# Nanobody variants against a Rhodospirillales toxin

A tyrosine stood out from one helix of the target, a toxin from Rhodospirillales. Around it lay a patch of isoleucines and valines, bordered by acidic side chains and a short strand. This was the site for a ranked series of nanobody variants. All structures were computed, and every binding outcome was judged from those models rather than measured.

Target sequence: MKYRTTRQADQDIIDIYVQGAAAFGIDQAERYHERLVKAFELLAENPLLARERKEFDPPVRLHPCQAHMIAYITRPEGILIVRVLHGRQACERHLT

Starting nanobody: EVQLVESGGGLVQPGGSLTLSCAASGFTSSILLMAWYRQAPGKKRELVAGISRDGSTYYMDSVKGRFTISRDNAKNSVYLQMNSLRAEDTAVYYCAALLFYAPSPDGKPIYWGQGTLVTVSS

The predicted pose of the binder on its target:
């Protein structure tokens, strides 16, 4: 199973890395990014791991990774990562 | 084989300019972010500037307005134009590539160049 990202998810991932490097140093930002990539791989291998949240439009699945939530949908070939949002940012602000 | 090769470092007087280049080769997956880092003696390495695959740019505060990052997709290269250089800009500058996908089970999502020295001195 494979994963792909939306343009917005790419920006989310970059922002996490850039802000993390500035705030906590490059070693921490690198480790955080590696964990995100591993989480994407896990979800691609287990697309139904998180339940579908129908309160969002379109419905998405949410999987926590440390301080962030990975929002994704299932596809025939794997998953599409829609957003990666900080836990304090309400998913309803960005998943409408 | 994945490679990042920096060039363009050197000695320059305060107020001068340099252009750093980073040529990327051997990447089979999409590069999410190309970035420049620097490390001065006795200091931690810090993020200076970055450019995403969609062209969005990022800068540390102390270089905004003085440094410009750009890329040439045809040459698979990234450039850092450094103007109004100060003594505090003296460092080894490293090119880095942040990948969205690990390129293999053993691969890692971040690759580093070997660095190029920039010295700003009278």
């Amino acid at each position: 199973m494979k994963y792909r990202t939306t343009r917005q998810a790419d920006q989310d991932i970059i922002d996490i890395y850039v802000q993390g490097a500035a705030a906590f140093g490059i070693d921490q930002a690198e480790r955080y990014h590696e964990r995100l990539v591993k989480a994407f791989e896990l979800l691609a291998e287990n697309p139904l791991l998180a339940r579908e949240r129908k309160e969002f439009d379109p419905p998405v699945r949410l999987h926590p990774c440390q301080a962030h939530m990975i929002a994704y949908i299932t596809r025939p070939e794997g998953i599409l990562i829609v957003r990666v949002l900080h836990g304090r940012q309400a998913c309803e602000r960005h998943l409408t | 084989e994945v490679q990042l090769v920096e060039s363009g470092g050197g000695l320059v007087q305060p107020g001068g300019s340099l252009t750093l280049s980073c040529a990327a080769s051997g990447f089979t997956s999409s590069i999410l972010l190309m970035a420049w880092y620097r490390q001065a003696p006795g200091k931690k390495r810090e993020l200076v500037a970055g450019i995403s695959r969609d062209g969005s740019t990022y800068y540390m505060d102390s270089v905004k307005g003085r440094f410009t990052i750009s890329r040439d997709n045809a040459k698979n290269s990234v450039y850092l134009q450094m103007n109004s250089l100060r003594a505090e800009d003296t460092a080894v500058y490293y090119c880095a590539a942040l990948l969205f996908y690990a390129p293999s089970p053993d691969g890692k999502p971040i690759y580093w160049g070997q660095g190029t020295l920039v010295t700003v001195s009278s």

Each trial made one mutation in the parent sequence, meaning the best design up to that point. Residues were numbered sequentially along each chain, not by an antibody scheme.

## Trial 1: L32Y

Binder L32, in CDR1, rested against target D10, I13 and I14. Our model suggested that L32Y severely hindered recognition, and the parent sequence was kept. The variant could not be placed reliably on the toxin, perhaps because the ring was too bulky for the space leucine had filled.

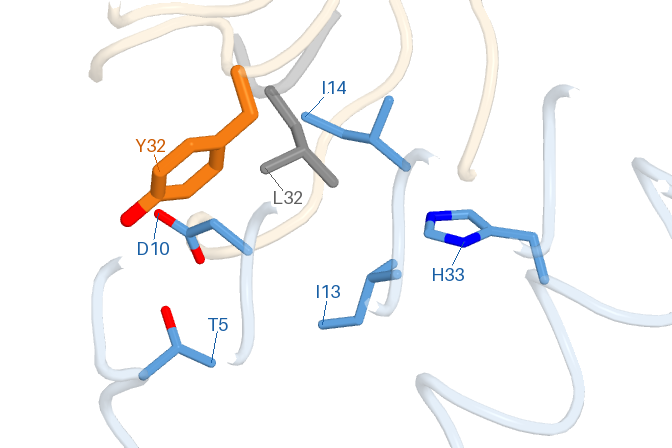
L32Y laid onto the parent's pose, with the old side chain gray, the new one orange, and target T5, D10, I13, I14 and H33 blue. Throughout, dashed lines are the polar contacts of just the one model drawn; a bond that most other predictions lack is treated as absent in the text.

## Trial 2: P109Y

Binder P109, in CDR3, lay against H33, E34 and V37 on a target helix. After P109Y, predicted binding improved greatly, and the variant became the parent sequence.

Tyrosine kept those contacts and added a hydrogen bond to target E41, while binder F100 lost its backbone hydrogen bond to target Y3. A longer side chain may have covered the helix better, or removing proline may have relaxed the loop. This trial could not separate either effect from that of the new bond.

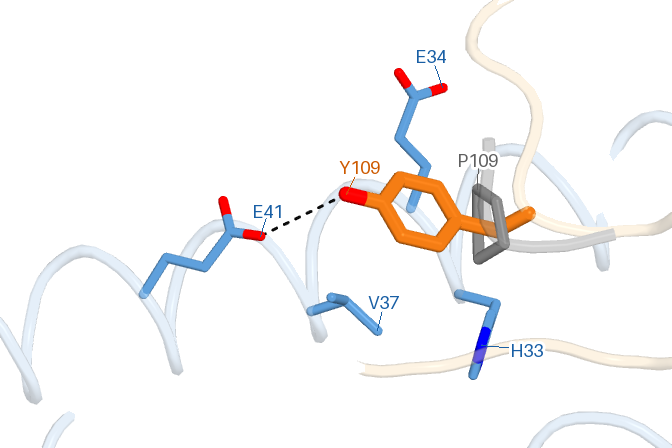
P109Y beside target H33, E34, V37 and E41.

## Trial 3: L33H

The binder was changed by L33H, at a CDR1 leucine that touched target I14. What followed for predicted binding was severe impairment, so leucine stayed. No dependable complex emerged. A polar imidazole was probably a poor substitute against this hydrophobic stretch of helix.

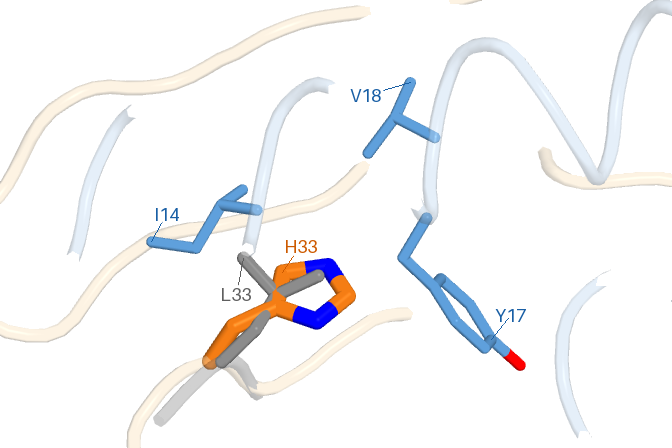
L33H near target I14, Y17 and V18.

## Trial 4: K108Q

Binder K108, in CDR3, only grazed target E30. Our model suggested that K108Q greatly hindered recognition, and it was not carried forward. The variant's position on the toxin was uncertain. So slight a contact did not explain the loss, although lysine's charge may have offered longer-range attraction to the acidic helix.

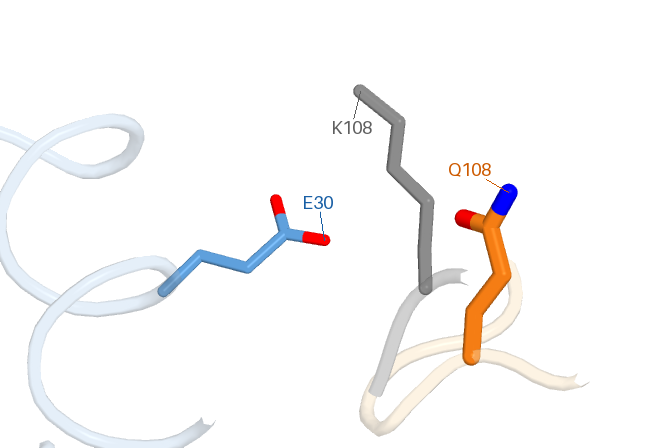
K108Q laid onto the parent's pose, with target E30.

## Trial 5: F100L

Binder F100, in CDR3, leaned on target D10. After F100L, computed binding improved markedly, and the mutation joined P109Y in the parent sequence.

Leucine contacted target T5 and I13, and its backbone regained the hydrogen bond to target Y3. Elsewhere, binder R53 gained a hydrogen bond to target T5, while binder Y37 lost both its hydrogen bond and its packing with target Y17. The smaller, still hydrophobic side chain probably fitted better between the target's strand and helix, letting the loop settle along the strand.

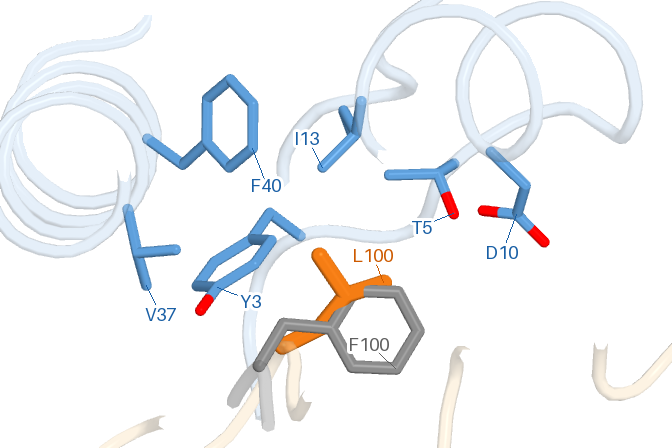
F100L among target Y3, T5, D10, I13, V37 and F40.

## Trial 6: Y58F

Y58F removed the hydroxyl from a binder CDR2 tyrosine that touched target I14. No net effect on binding was predicted, and the parent sequence stood. Phenylalanine met target I14 and V18, suggesting that the ring alone served this hydrophobic spot.

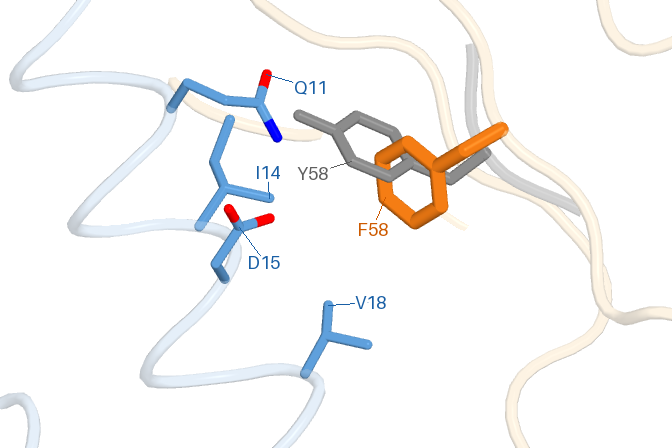
Y58F with target Q11, I14, D15 and V18.

## Trial 7: I110S

Binder I110, in CDR3, sat against target Y17 and E30. Our model suggested that I110S left recognition about the same, so isoleucine was retained. Serine lost target Y17 but touched and hydrogen-bonded to E30, and binder S56 gained a hydrogen bond to target Q11. The polar gains may have offset the lost packing.

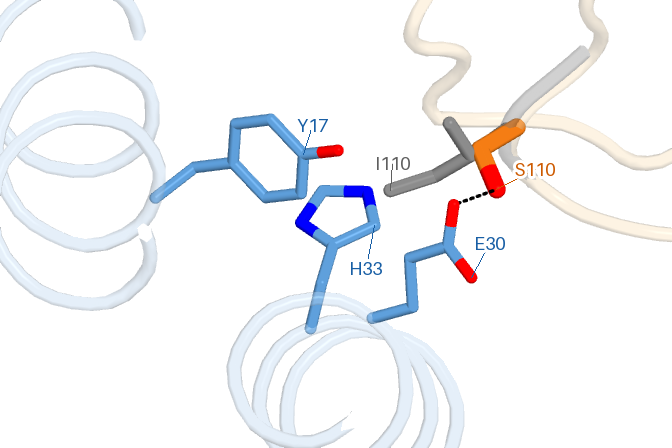
I110S near target Y17, E30 and H33.

## Trial 8: I110Y

I110Y put an aromatic ring where the binder's isoleucine met target Y17 and E30. Modelled binding remained comparable, and the parent sequence was unchanged. Tyrosine contacted only target E30, another sign that this position did not need to reach Y17.

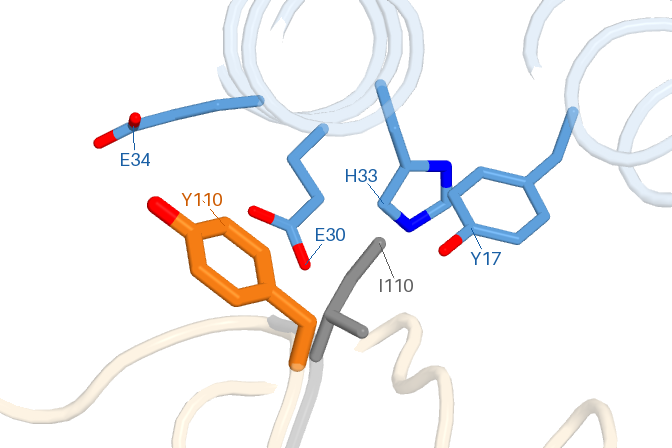
I110Y beside target Y17, E30, H33 and E34.

## Trial 9: Y101F

Binder Y101, in CDR3, touched target M1 and Y3 and hydrogen-bonded to the Y3 backbone. It was changed by Y101F, with no net effect on predicted binding, and tyrosine stayed. Phenylalanine kept only the packing against target Y3, so the hydrogen bond appeared dispensable.

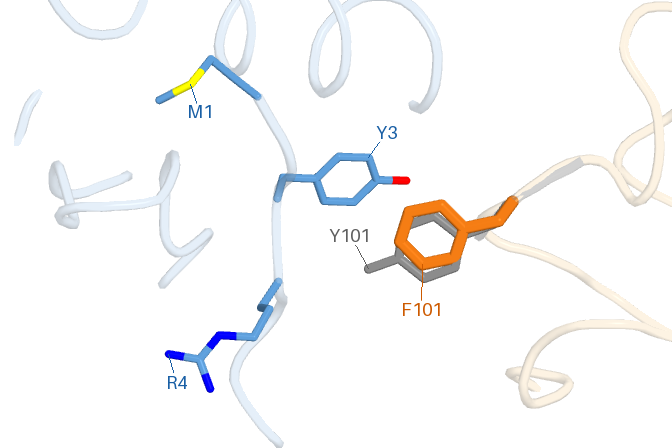
Y101F with target M1, Y3 and R4.

## Trial 10: Y101R

Y101R introduced a positive charge where the binder's ring lay against target M1 and Y3. Our model suggested that recognition was essentially unaffected, and the mutation was set aside. Arginine bonded to the target Y3 backbone without the ring's packing, which seemed equally dispensable.

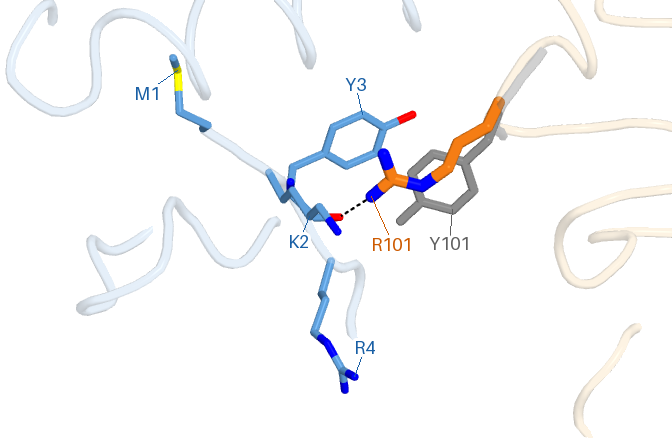
Y101R with target M1, K2, Y3 and R4.

## Trial 11: Y109H

In the parent sequence, Y109 covered target E34 and V37 and hydrogen-bonded to E41. After Y109H, predicted binding remained comparable, and tyrosine was kept. Histidine preserved the packing and traded the E41 bond for side-chain and backbone hydrogen bonds to target E34. Reaching E41 was apparently optional.

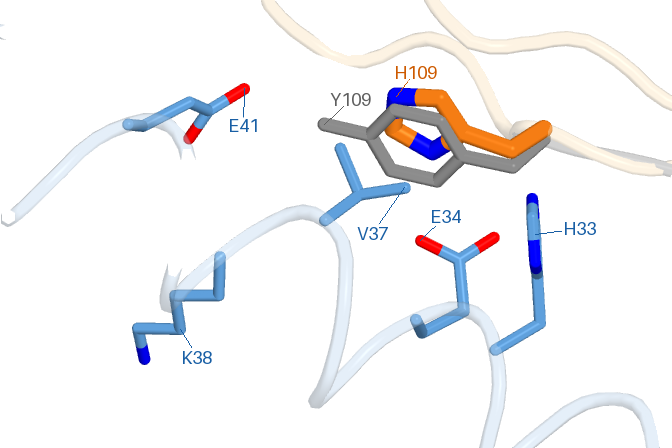
Y109H against target H33, E34, V37, K38 and E41.

## Trial 12: I110D

The binder was changed by I110D, at the isoleucine touching target Y17 and E30. Modelled binding was impaired, and the parent sequence stood. Aspartate lay against target E30, bringing like charges together, while binder Y58 gained a hydrogen bond to target Q11. Since serine and tyrosine had given up Y17 without penalty, repulsion was the likelier cause.

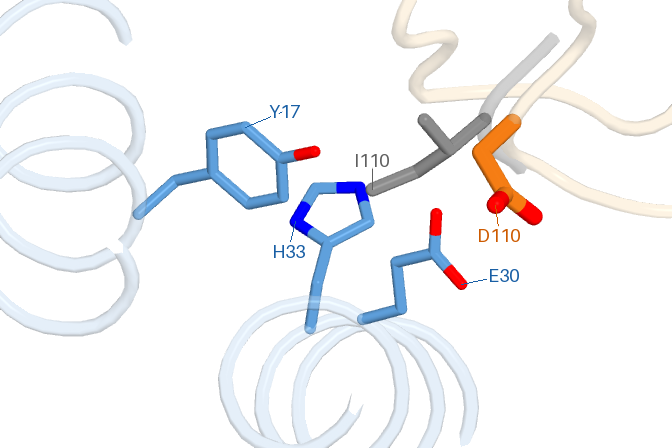
I110D with target Y17, E30 and H33.

## Trial 13: L32R

L32R replaced the binder leucine nestled against target D10, I13 and I14. Our model suggested that it strongly hindered recognition, and it was dropped.

Arginine formed a salt bridge with target D10 but left both isoleucines. Binder R53 lost its own bridge to D10 and its hydrogen bond to target T5, and binder L98 lost contact with target H33. Hydrogen bonds appeared from binder Y37 to target Y17 and from binder Y58 to target Q11 and D15. Arginine probably gave up a snug hydrophobic fit and competed with R53 for the same carboxylate.

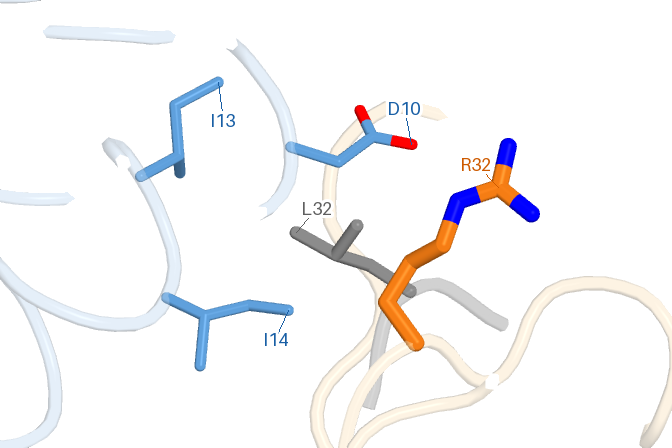
L32R beside target D10, I13 and I14.

## Trial 14: D54M

Binder D54, in CDR2, lay along target R7 and formed a salt bridge with it. After D54M, computed binding remained comparable, so aspartate stayed. Methionine still touched R7 without pairing charges. The bridge may have been worth little, as is common where water competes for both partners.

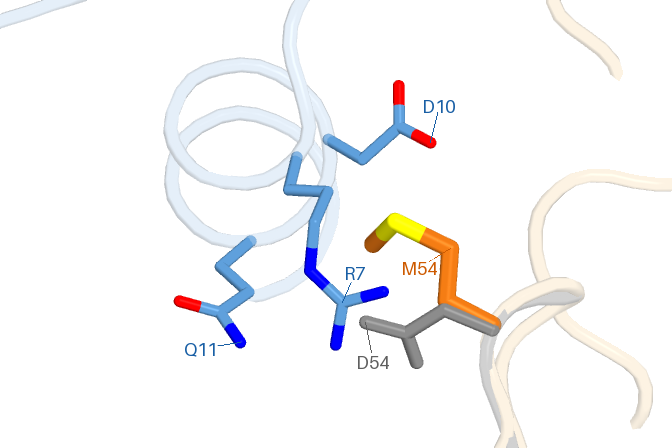
D54M near target R7, D10 and Q11.

## Trial 15: Y109M

Y109M exchanged the binder tyrosine that touched target E34 and V37 and bonded to E41. The predicted result was no net change in binding, and the parent sequence was retained. Methionine spanned target H33, E34 and V37 without a hydrogen bond. Proline had touched the same residues, so the earlier gain plausibly came from side-chain size or backbone freedom.

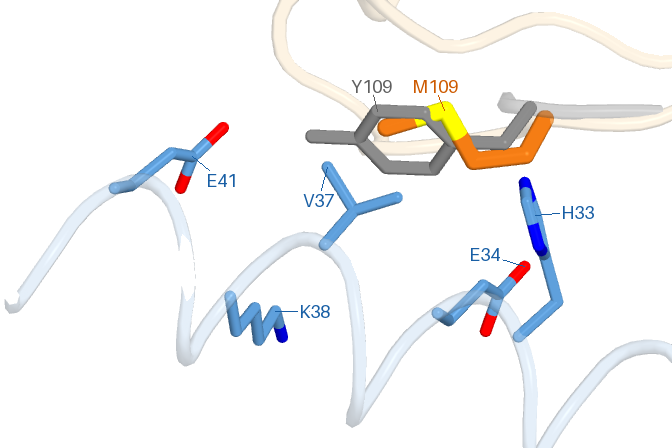
Y109M against target H33, E34, V37, K38 and E41.

## Trial 16: Y101Q

Y101Q substituted an amide for the binder ring that contacted target M1 and Y3. Our model suggested that recognition hardly changed, and tyrosine remained. Glutamine made no persistent contact with the toxin, implying that the interface depended little on this side chain.

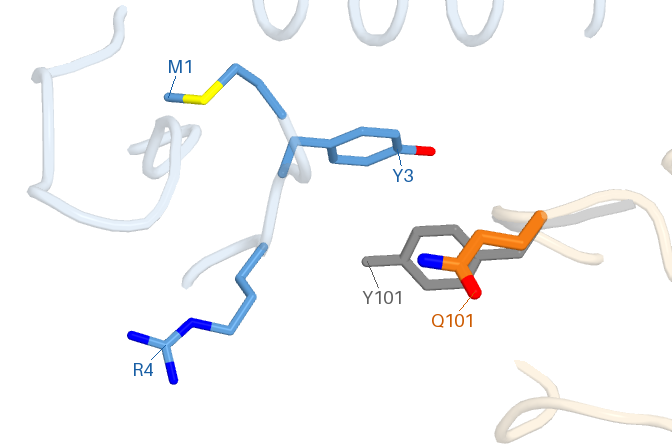
Y101Q near target M1, Y3 and R4.

## Trial 17: L99I

Binder L99, in CDR3, engaged target H33 through a backbone hydrogen bond. After L99I, expected binding remained comparable, and leucine was kept. The bond survived, although binder L100 lost its contact with target T5. A main-chain interaction was presumably insensitive to this shift in branching.

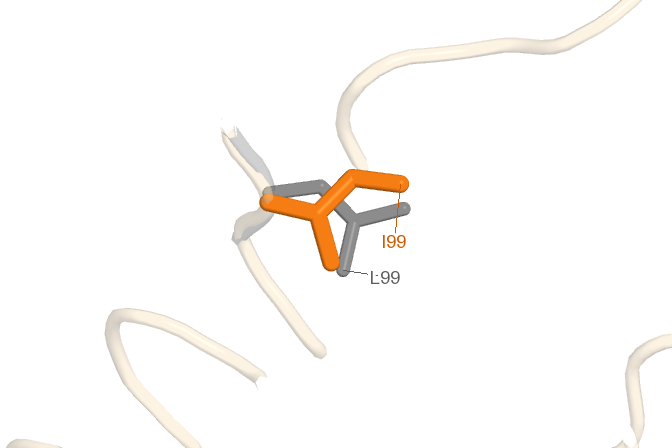
L99I, with no target residue close enough to be drawn.

## Trial 18: Y101V

The binder was changed by Y101V, shortening the side chain that reached target M1 and Y3. No net effect on modelled binding followed, and the parent sequence stood. Valine found no lasting partner, and binder L100 no longer touched target T5. Neither loss seemed to matter much.

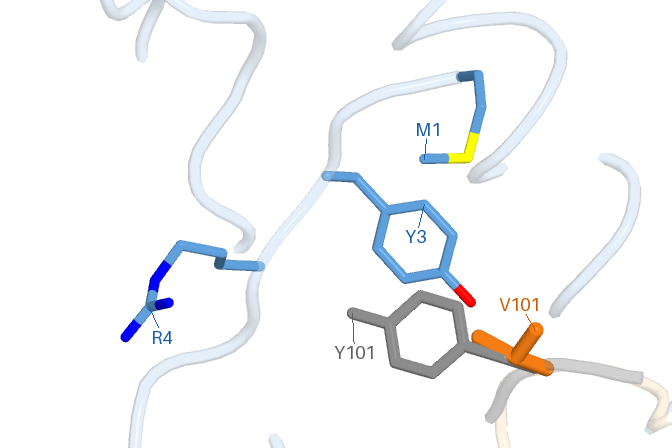
Y101V with target M1, Y3 and R4.

## Trial 19: Y101I

Y101I placed a branched aliphatic residue where the binder's tyrosine met target M1 and Y3. Our model suggested that recognition was about the same, and the mutation was not adopted. Isoleucine touched only target M1, consistent with a permissive position at the edge of the site.

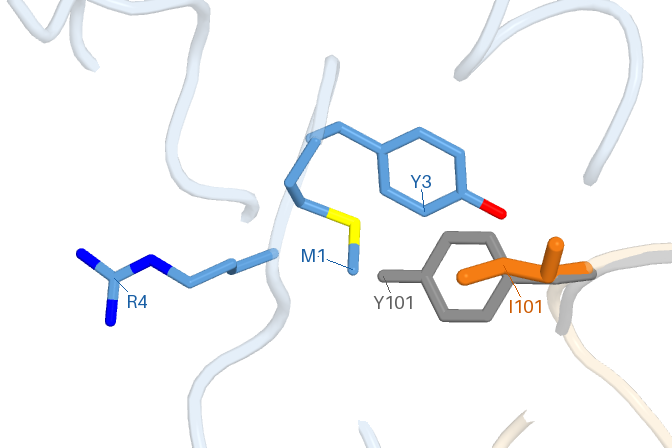
Y101I beside target M1, Y3 and R4.

## Final design: F100L+P109Y

The best design overall carried F100L+P109Y. It ranked far above the starting nanobody in predicted binding, and its interface was modelled with confidence.

Final sequence: EVQLVESGGGLVQPGGSLTLSCAASGFTSSILLMAWYRQAPGKKRELVAGISRDGSTYYMDSVKGRFTISRDNAKNSVYLQMNSLRAEDTAVYYCAALLLYAPSPDGKYIYWGQGTLVTVSS

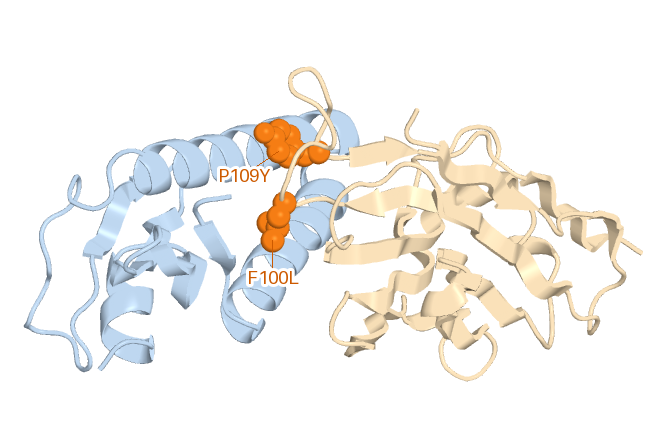
The whole final complex, with the target pale blue, the binder pale orange and the F100L+P109Y side chains as orange spheres.

## What the target wanted from a binder

The predictions favored leucine at binder positions 32, 33 and 100, over the hydrophobic patch around target I13 and I14. Each alternative examined there, whether aromatic, polar or charged, fared far worse. At binder position 109, facing target E34 and V37, they favored a sizeable residue in place of proline, with tyrosine, histidine and methionine serving about equally. They also favored lysine over glutamine at binder position 108, for reasons the contacts left unclear.

Around this core, binder R53 paired with target D10, binder L98 lay against target Y17 and H33, and framework residues Y37, R45, L47 and W112 together covered target I26 and V18. None of these binder residues was mutated, so their individual importance remained untested. Binder positions 54, 58, 99 and especially 101 accepted every substitution tried, and position 110 accepted both small and large neutral residues.

The models argued against a ring or a positive charge at binder position 32, histidine at 33, phenylalanine at 100, proline at 109, and an acid at 110 beside target E30. Overall, they favored a close aliphatic fit at the center of the site over extra hydrogen bonds around it.